# Designing a minibinder for the sulfur carrier protein CysO

The target was the sulfur carrier protein CysO from Planctomycetota.

Target sequence: MKVIIPTALRKHTDGQNHLSVTATTVEDALNQVVTAHPELRSSLFDDANQLVSFVNVFVNDRNIRDLENEATPLNETDEILLVPAIAGG

Starting binder: STPREKLLGLFSLLVAIVQAAKQISADLRKDMKKDYGEILNRKLREFKREFPDASDEIIRDFHEIFNLAMDGKFEEVDLDKLLKKIKAVQ

Predicted complex (target, then binder):
Amino acid sequence: MKVIIPTALRKHTDGQNHLSVTATTVEDALNQVVTAHPELRSSLFDDANQLVSFVNVFVNDRNIRDLENEATPLNETDEILLVPAIAGG
Amino acid sequence: STPREKLLGLFSLLVAIVQAAKQISADLRKDMKKDYGEILNRKLREFKREFPDASDEIIRDFHEIFNLAMDGKFEEVDLDKLLKKIKAVQ
Repeated sequence: MKVIIPTALRKHTDGQNHLSVTATTVEDALNQVVTAHPELRSSLFDDANQLVSFVNVFVNDRNIRDLENEATPLNETDEILLVPAIAGG
Repeated sequence: STPREKLLGLFSLLVAIVQAAKQISADLRKDMKKDYGEILNRKLREFKREFPDASDEIIRDFHEIFNLAMDGKFEEVDLDKLLKKIKAVQ
């Protein structure tokens, strides 16, 4: 599946606008992204290794808050989109 | 999925983008427009391809609201009107 990288984070992905990962859940996908690009860790995860509240995560057309959050299962053709959010939102 | 369900998903994405745009500077909104403009356009093209009889007016409204938000014209954004149109879709 594809993780789409917004411009603000591309300085941490060598300018790549997307990353391909093979993952079974959103958590697995984002962990792989951070493993490949460690500078992204503080943009995606807090000190407790939980997703930060200032980023929304969409799988295709659905916010994962409306699904199973980090445990949301992924298919090979899914796209993960990161959208800035207000803290607590 | 029905066309209404697909549009509701896209609407949720648009709302997230608009809310994020309200919290950032005009320079950062230019980055946001670049990041999300083509994605929204692609998703609306895919929607129209899947549902060719779907209203072109609703698709234009998505683009209009996105562009207004990217220009910082939030008082001109009418998300409630678009949502009413989506809910009327079969």

Every structure and binding outcome described here was predicted by computer, and none was measured.

1. The first mutant combined I17R and R42M. On the binder's first helix, I17 had grazed the target's V83, while R42, on the second, had formed a salt bridge with the target's E79. With this pair adopted, the target was predicted to be held far more weakly, and the starting design was kept. No reliable bound structure emerged. Methionine could not replace the salt bridge, and arginine may have put a charge too near a hydrophobic surface.

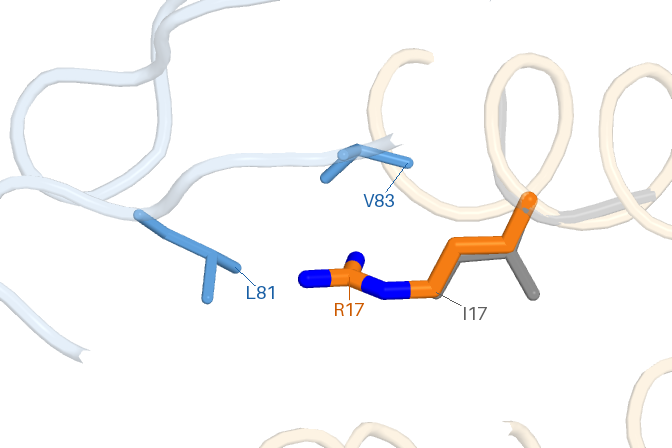
I17R, overlaid on the earlier design's pose, with the old side chain in gray, the new one in orange and target residues L81 and V83 in blue. Each close-up shows one of several predicted models, with close polar atoms joined by dashes; the text goes by what most predictions agree on, which may be fewer bonds.

2. Next came Q23M and D31S. Q23, in helix 1, had rested against the target's I86, and D31, in helix 2, against its T7. In the model, this mutant engaged the target about as strongly as the starting design, which stayed in place. M23 touched the target's A85 as well as I86, and S31 still met T7, suggesting that neither original side chain was essential.

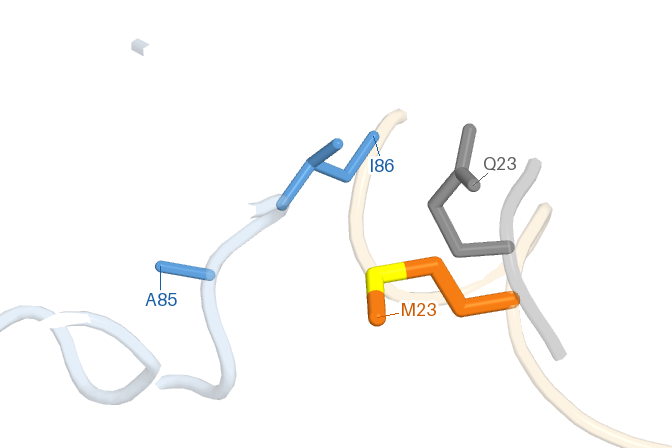
Q23M beside target residues A85 and I86.

3. G9Q and Q23V both altered helix 1, where G9 had only brushed the target's D61 and Q23 had lain against its I86. Together they made a tighter predicted binder, which became the best design so far. Q9 packed against the target's D61 and R62, and V23 against A85. The binder's K6 also gained a salt bridge to D61, while its A16 and I24 reached the target's N56 and A87, respectively. Glutamine plausibly filled space that glycine had left empty, though valine may have contributed too.

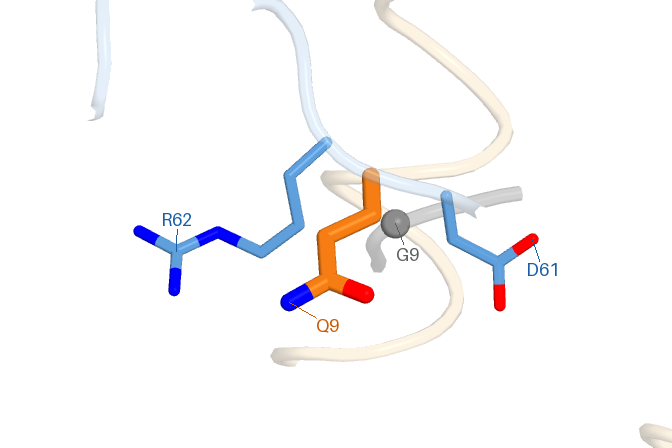
G9Q beside target residues D61 and R62.

4. The binder was then changed by V23N and D35E. V23 had touched the target's A85. D35, in helix 2, had nestled against the target's P6 and T7, hydrogen-bonded to both the backbone and side chain of T7, and formed a salt bridge with R10. What followed was a severe loss of predicted binding, with no dependable complex, and both substitutions were dropped. Glutamate kept the charge, but its extra carbon may have misaligned the hydrogen bonds. Asparagine could also have been a poor partner for A85.

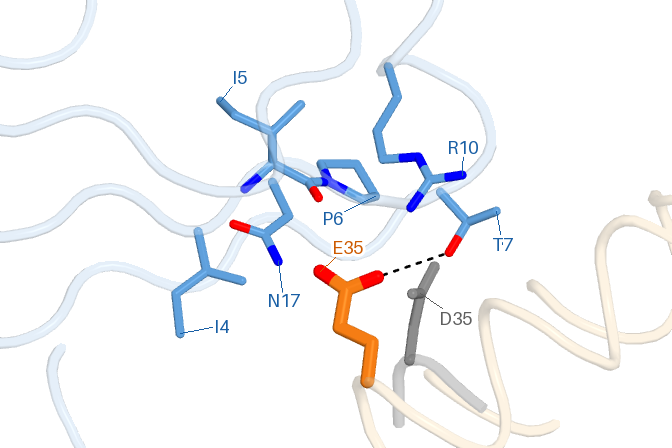
D35E with nearby target residues, including P6, T7 and R10.

5. A20F was paired with Y36R. A20, in helix 1, had lightly touched the target's V83, P84 and A85. Y36, in helix 2, had packed against the target's L81 and V83 and hydrogen-bonded to the backbone of L82. With these included, the binder was expected to fall far short of the best design so far, and neither was kept. The model could not place it with confidence. Phenylalanine may have crowded a tight space, and arginine probably suited the hydrophobic patch poorly.

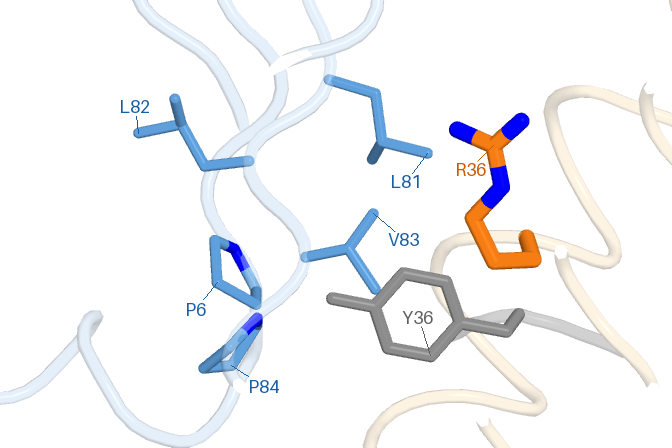
Y36R with nearby target residues, including L81, L82 and V83.

6. This mutant carried V23F and K43H. V23 had contacted the target's A85, while K43, in helix 2, had made a hydrogen bond to the target's N60 backbone and a salt bridge with D61. Had the pair been adopted, the predicted grip would have been weaker. F23 leaned on I86 instead, and H43 touched D61 without either polar bond. The binder's L10 gained contact with D61 as Q9 lost it, and its L13 left the target's L81. Histidine, shorter and mostly uncharged, was probably a poor substitute for lysine.

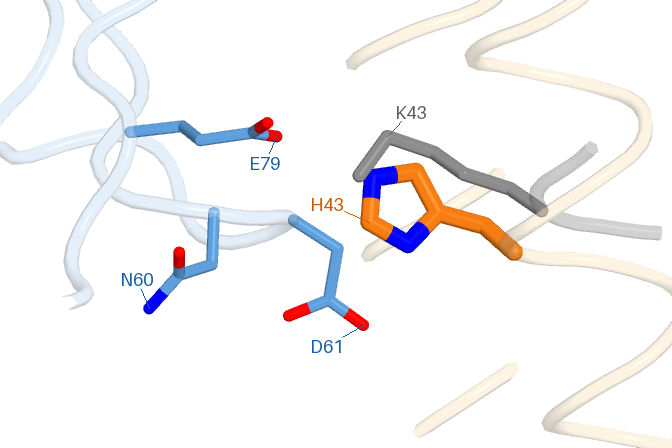
K43H beside target residues N60, D61 and E79.

7. S25N changed a loop residue with no lasting target contact, and L28Q changed a helix 2 residue that had skimmed the target's A87. This mutant was predicted to engage the target more strongly than the best design so far, and it took over that role. N25 still made no stable contact, and Q28 only brushed the target's I86, G88 and G89. The binder's A16 and I24 lost their packing against V83 and A87, respectively. These contacts did not explain the gain.

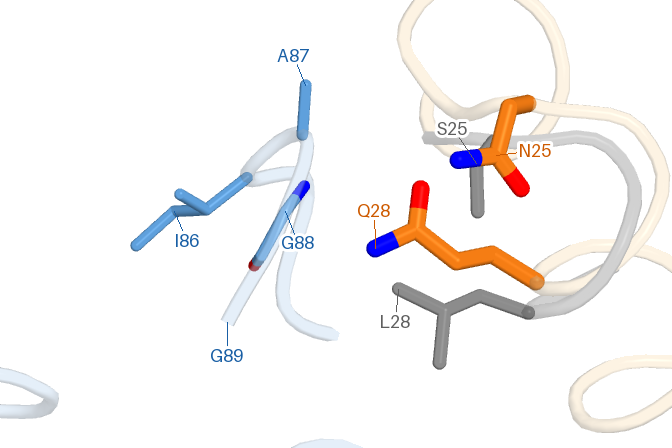
L28Q and S25N with target residues I86, A87, G88 and G89.

8. A16Y came with D35M. A16, in helix 1, had sat against the target's N56 and F58, and D35 had bonded to its T7 and R10. The substitutions made a much looser predicted binder than the best design so far and were discarded. No trustworthy bound arrangement was found. Methionine lacked the carboxylate for aspartate's bonds, and tyrosine may have been too large for alanine's place.

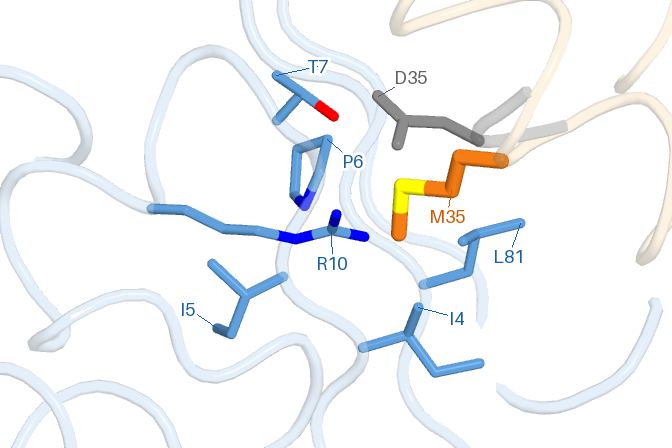
D35M, overlaid on the earlier design's pose, near target residues including P6, T7 and R10.

9. Helix 2 was changed by D35H and R42E, at residues that had formed salt bridges with the target's R10 and E79, respectively. The computed result was a large impairment relative to the best design so far, so neither was retained. The binder found no convincing position. Both charge pairs were presumably lost, and the new glutamate may have repelled E79.

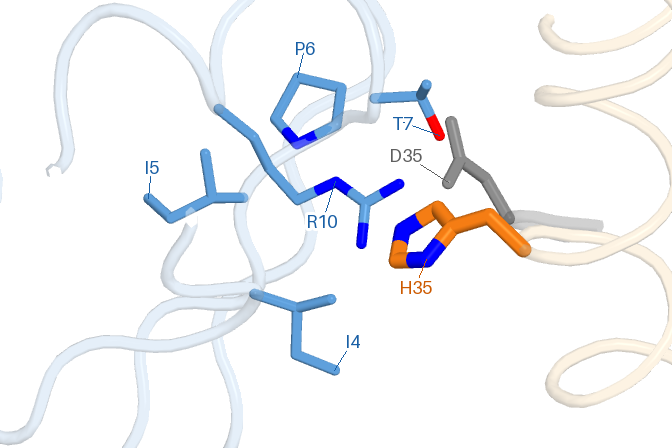
D35H with nearby target residues, including P6, T7 and R10.

10. V23I slightly enlarged the residue touching the target's A85, and D35W replaced the partner of its T7 and R10. With both adopted, the target was expected to be held far more weakly, so the best design so far stood. The modelled complex was too uncertain to interpret. Tryptophan seemed the likelier cause, since it put a bulky, neutral ring where a small acid had made several polar bonds.

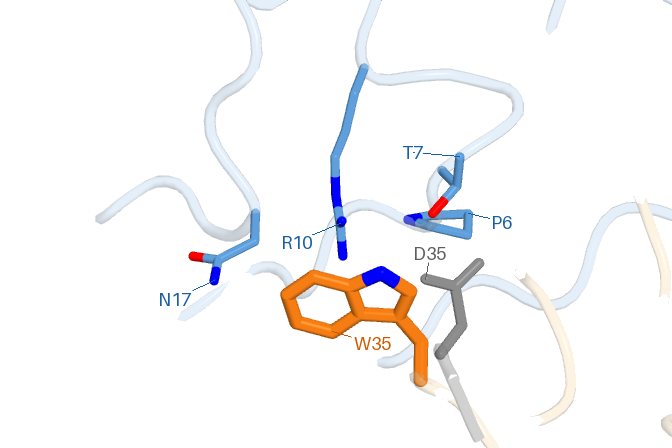
D35W, overlaid on the earlier design's pose, near target residues P6, T7, R10 and N17.

11. A16Q was combined with Q28T. A16 had packed against the target's N56 and F58, and Q28 had grazed its tail at I86, G88 and G89. In the prediction, this mutant engaged the target far less strongly than the best design so far and was set aside. Q16 hydrogen-bonded to N56 and still touched F58, while T28 had no consistent partner. The binder's A20 and V23 shifted from A85 to P84 and I86, respectively, and its Y36 picked up P84. The longer glutamine may have nudged the helix out of place, outweighing its new bond.

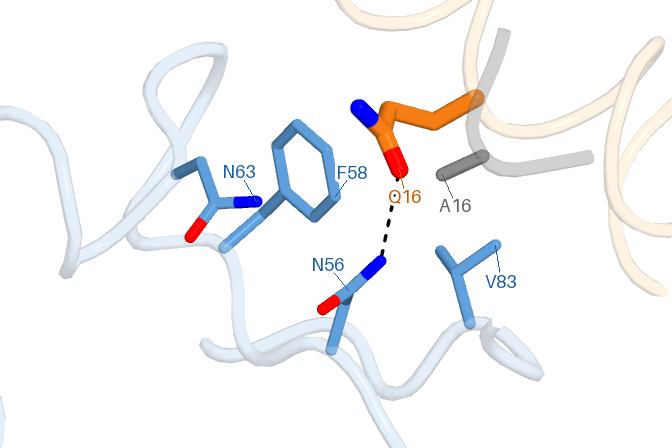
A16Q beside target residues N56, F58, N63 and V83.

12. I24F and Y36I followed. The loop residue I24 had made glancing contact with the target's I86, while Y36 had lain against its L81 and V83 and bonded to the L82 backbone. The pair made the binder much looser in the model than the best design so far and was rejected. No credible complex was obtained. Isoleucine offered neither tyrosine's reach nor its hydroxyl, suggesting that hydrophobicity alone was not enough at position 36.

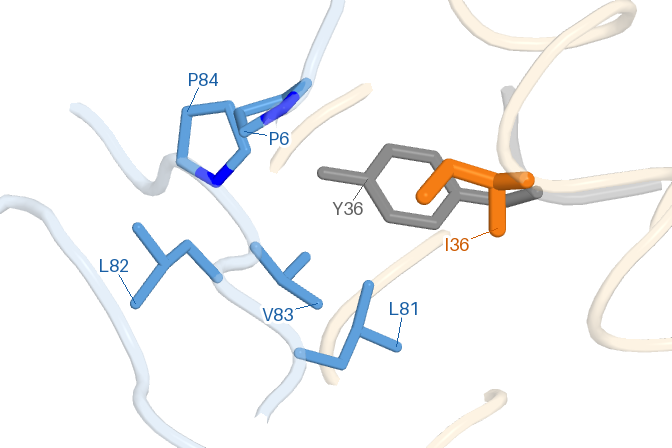
Y36I with nearby target residues, including L81, L82 and V83.

13. The binder was changed by E46R in helix 2 and F62H in helix 3, where neither old residue had consistently touched the target. What followed was enhanced predicted binding, and this became the best design so far. R46 just reached the target's D61, H62 made no stable contact, and the binder's I39 lost its packing against the target's I4. Swapping a negative charge for a positive one near D61 may have helped, but the two substitutions were never separated.

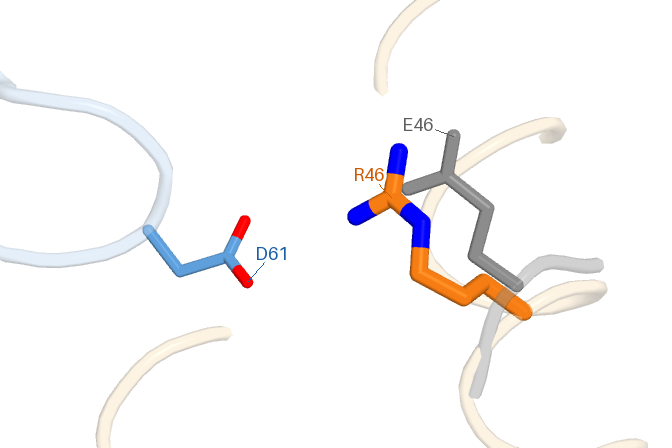
E46R beside target residue D61.

14. S12G and K43A trimmed two side chains. S12, in helix 1, had lightly touched the target's F58, N63 and D66, and K43 had bonded to its N60 and D61. With these included, the binder was predicted to underperform the best design so far by a wide margin, and they were dropped. G12 only grazed F58, A43 had no lasting contact, and the binder's A20 and V23 both left A85. Losing lysine's bonds probably mattered, and glycine may also have loosened the helix.

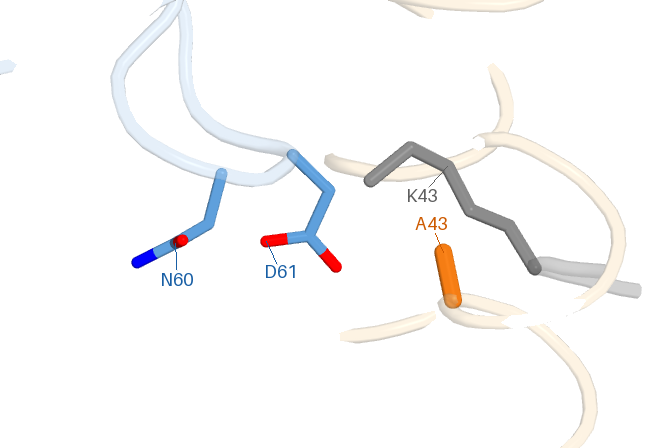
K43A beside target residues N60 and D61.

15. K43A appeared again, now with D27K. D27, early in helix 2, had lacked a regular target partner, whereas K43 had held the target's N60 and D61. Had this pair been adopted, the predicted hold would have been far weaker than that of the best design so far. The binder could not be reliably positioned. Two large losses with different accompanying substitutions pointed to K43A as the likely cause.

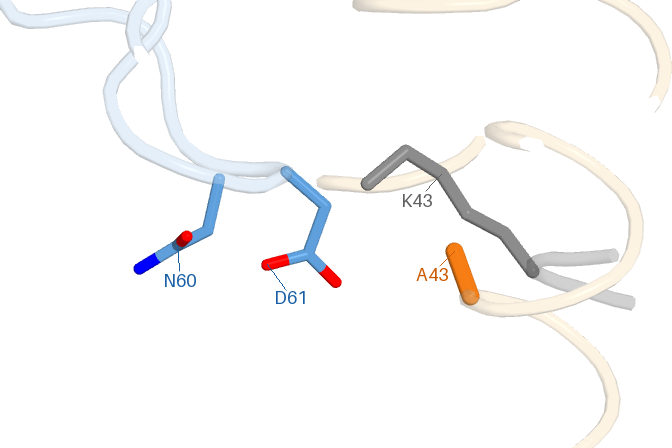
K43A with target residues N60 and D61.

16. E76Q, in a binder loop, and K84R, in helix 4, changed residues without persistent target contacts. This mutant was computed to engage the target about as strongly as the best design so far and was not carried forward. Neither new residue settled against the target, which probably explained the lack of effect.

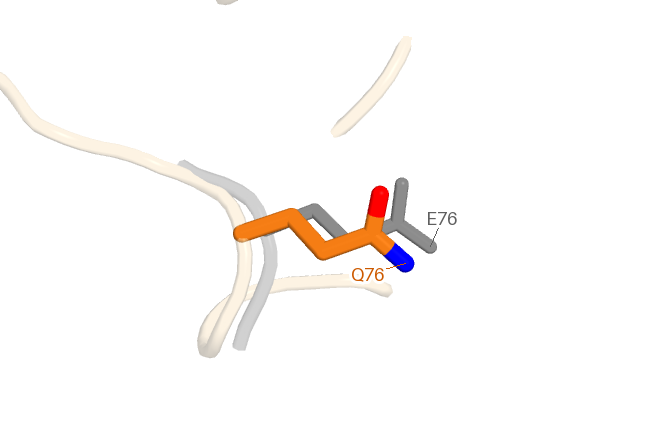
E76Q, with no target residue near enough to be drawn.

The best design overall was mutant 13, carrying G9Q, Q23V, S25N, L28Q, E46R and F62H. It was predicted to bind far better than the starting design, with a confidently modelled interface.

Final binder: STPREKLLQLFSLLVAIVQAAKVINADQRKDMKKDYGEILNRKLRRFKREFPDASDEIIRDHHEIFNLAMDGKFEEVDLDKLLKKIKAVQ

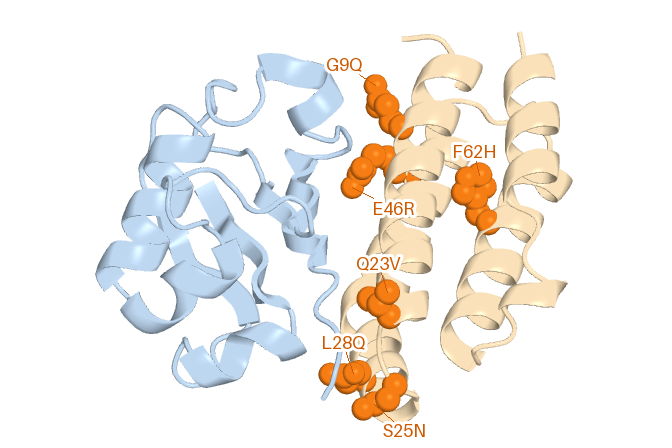
The whole final complex, with the target in pale blue, the binder in pale orange and side chains that differ from the start as orange spheres.

For this target, the predictions favored three anchors on the binder's second helix: a short acid, D35, for the target's T7 and R10; a tyrosine, Y36, to cover L81 and V83 and bond to the L82 backbone; and a long, positive side chain, K43, for N60 and D61. On the first helix, they favored hydrophobic L13 against the target's F58 and L81, small A16 against N56 and F58, compact A20 and V23 against A85, and Q9 reaching D61 and R62.

They disfavored every mutant that replaced an anchor, even with a similar residue, as well as those that added bulk at binder positions 16 or 20 or removed the positive charge at 42. Because substitutions always came in pairs, each preference remains an inference. Taken together, the predictions favored keeping the anchors, leaving the close-packed residues small, and facing the target's acidic D61 and E79 with positive charge.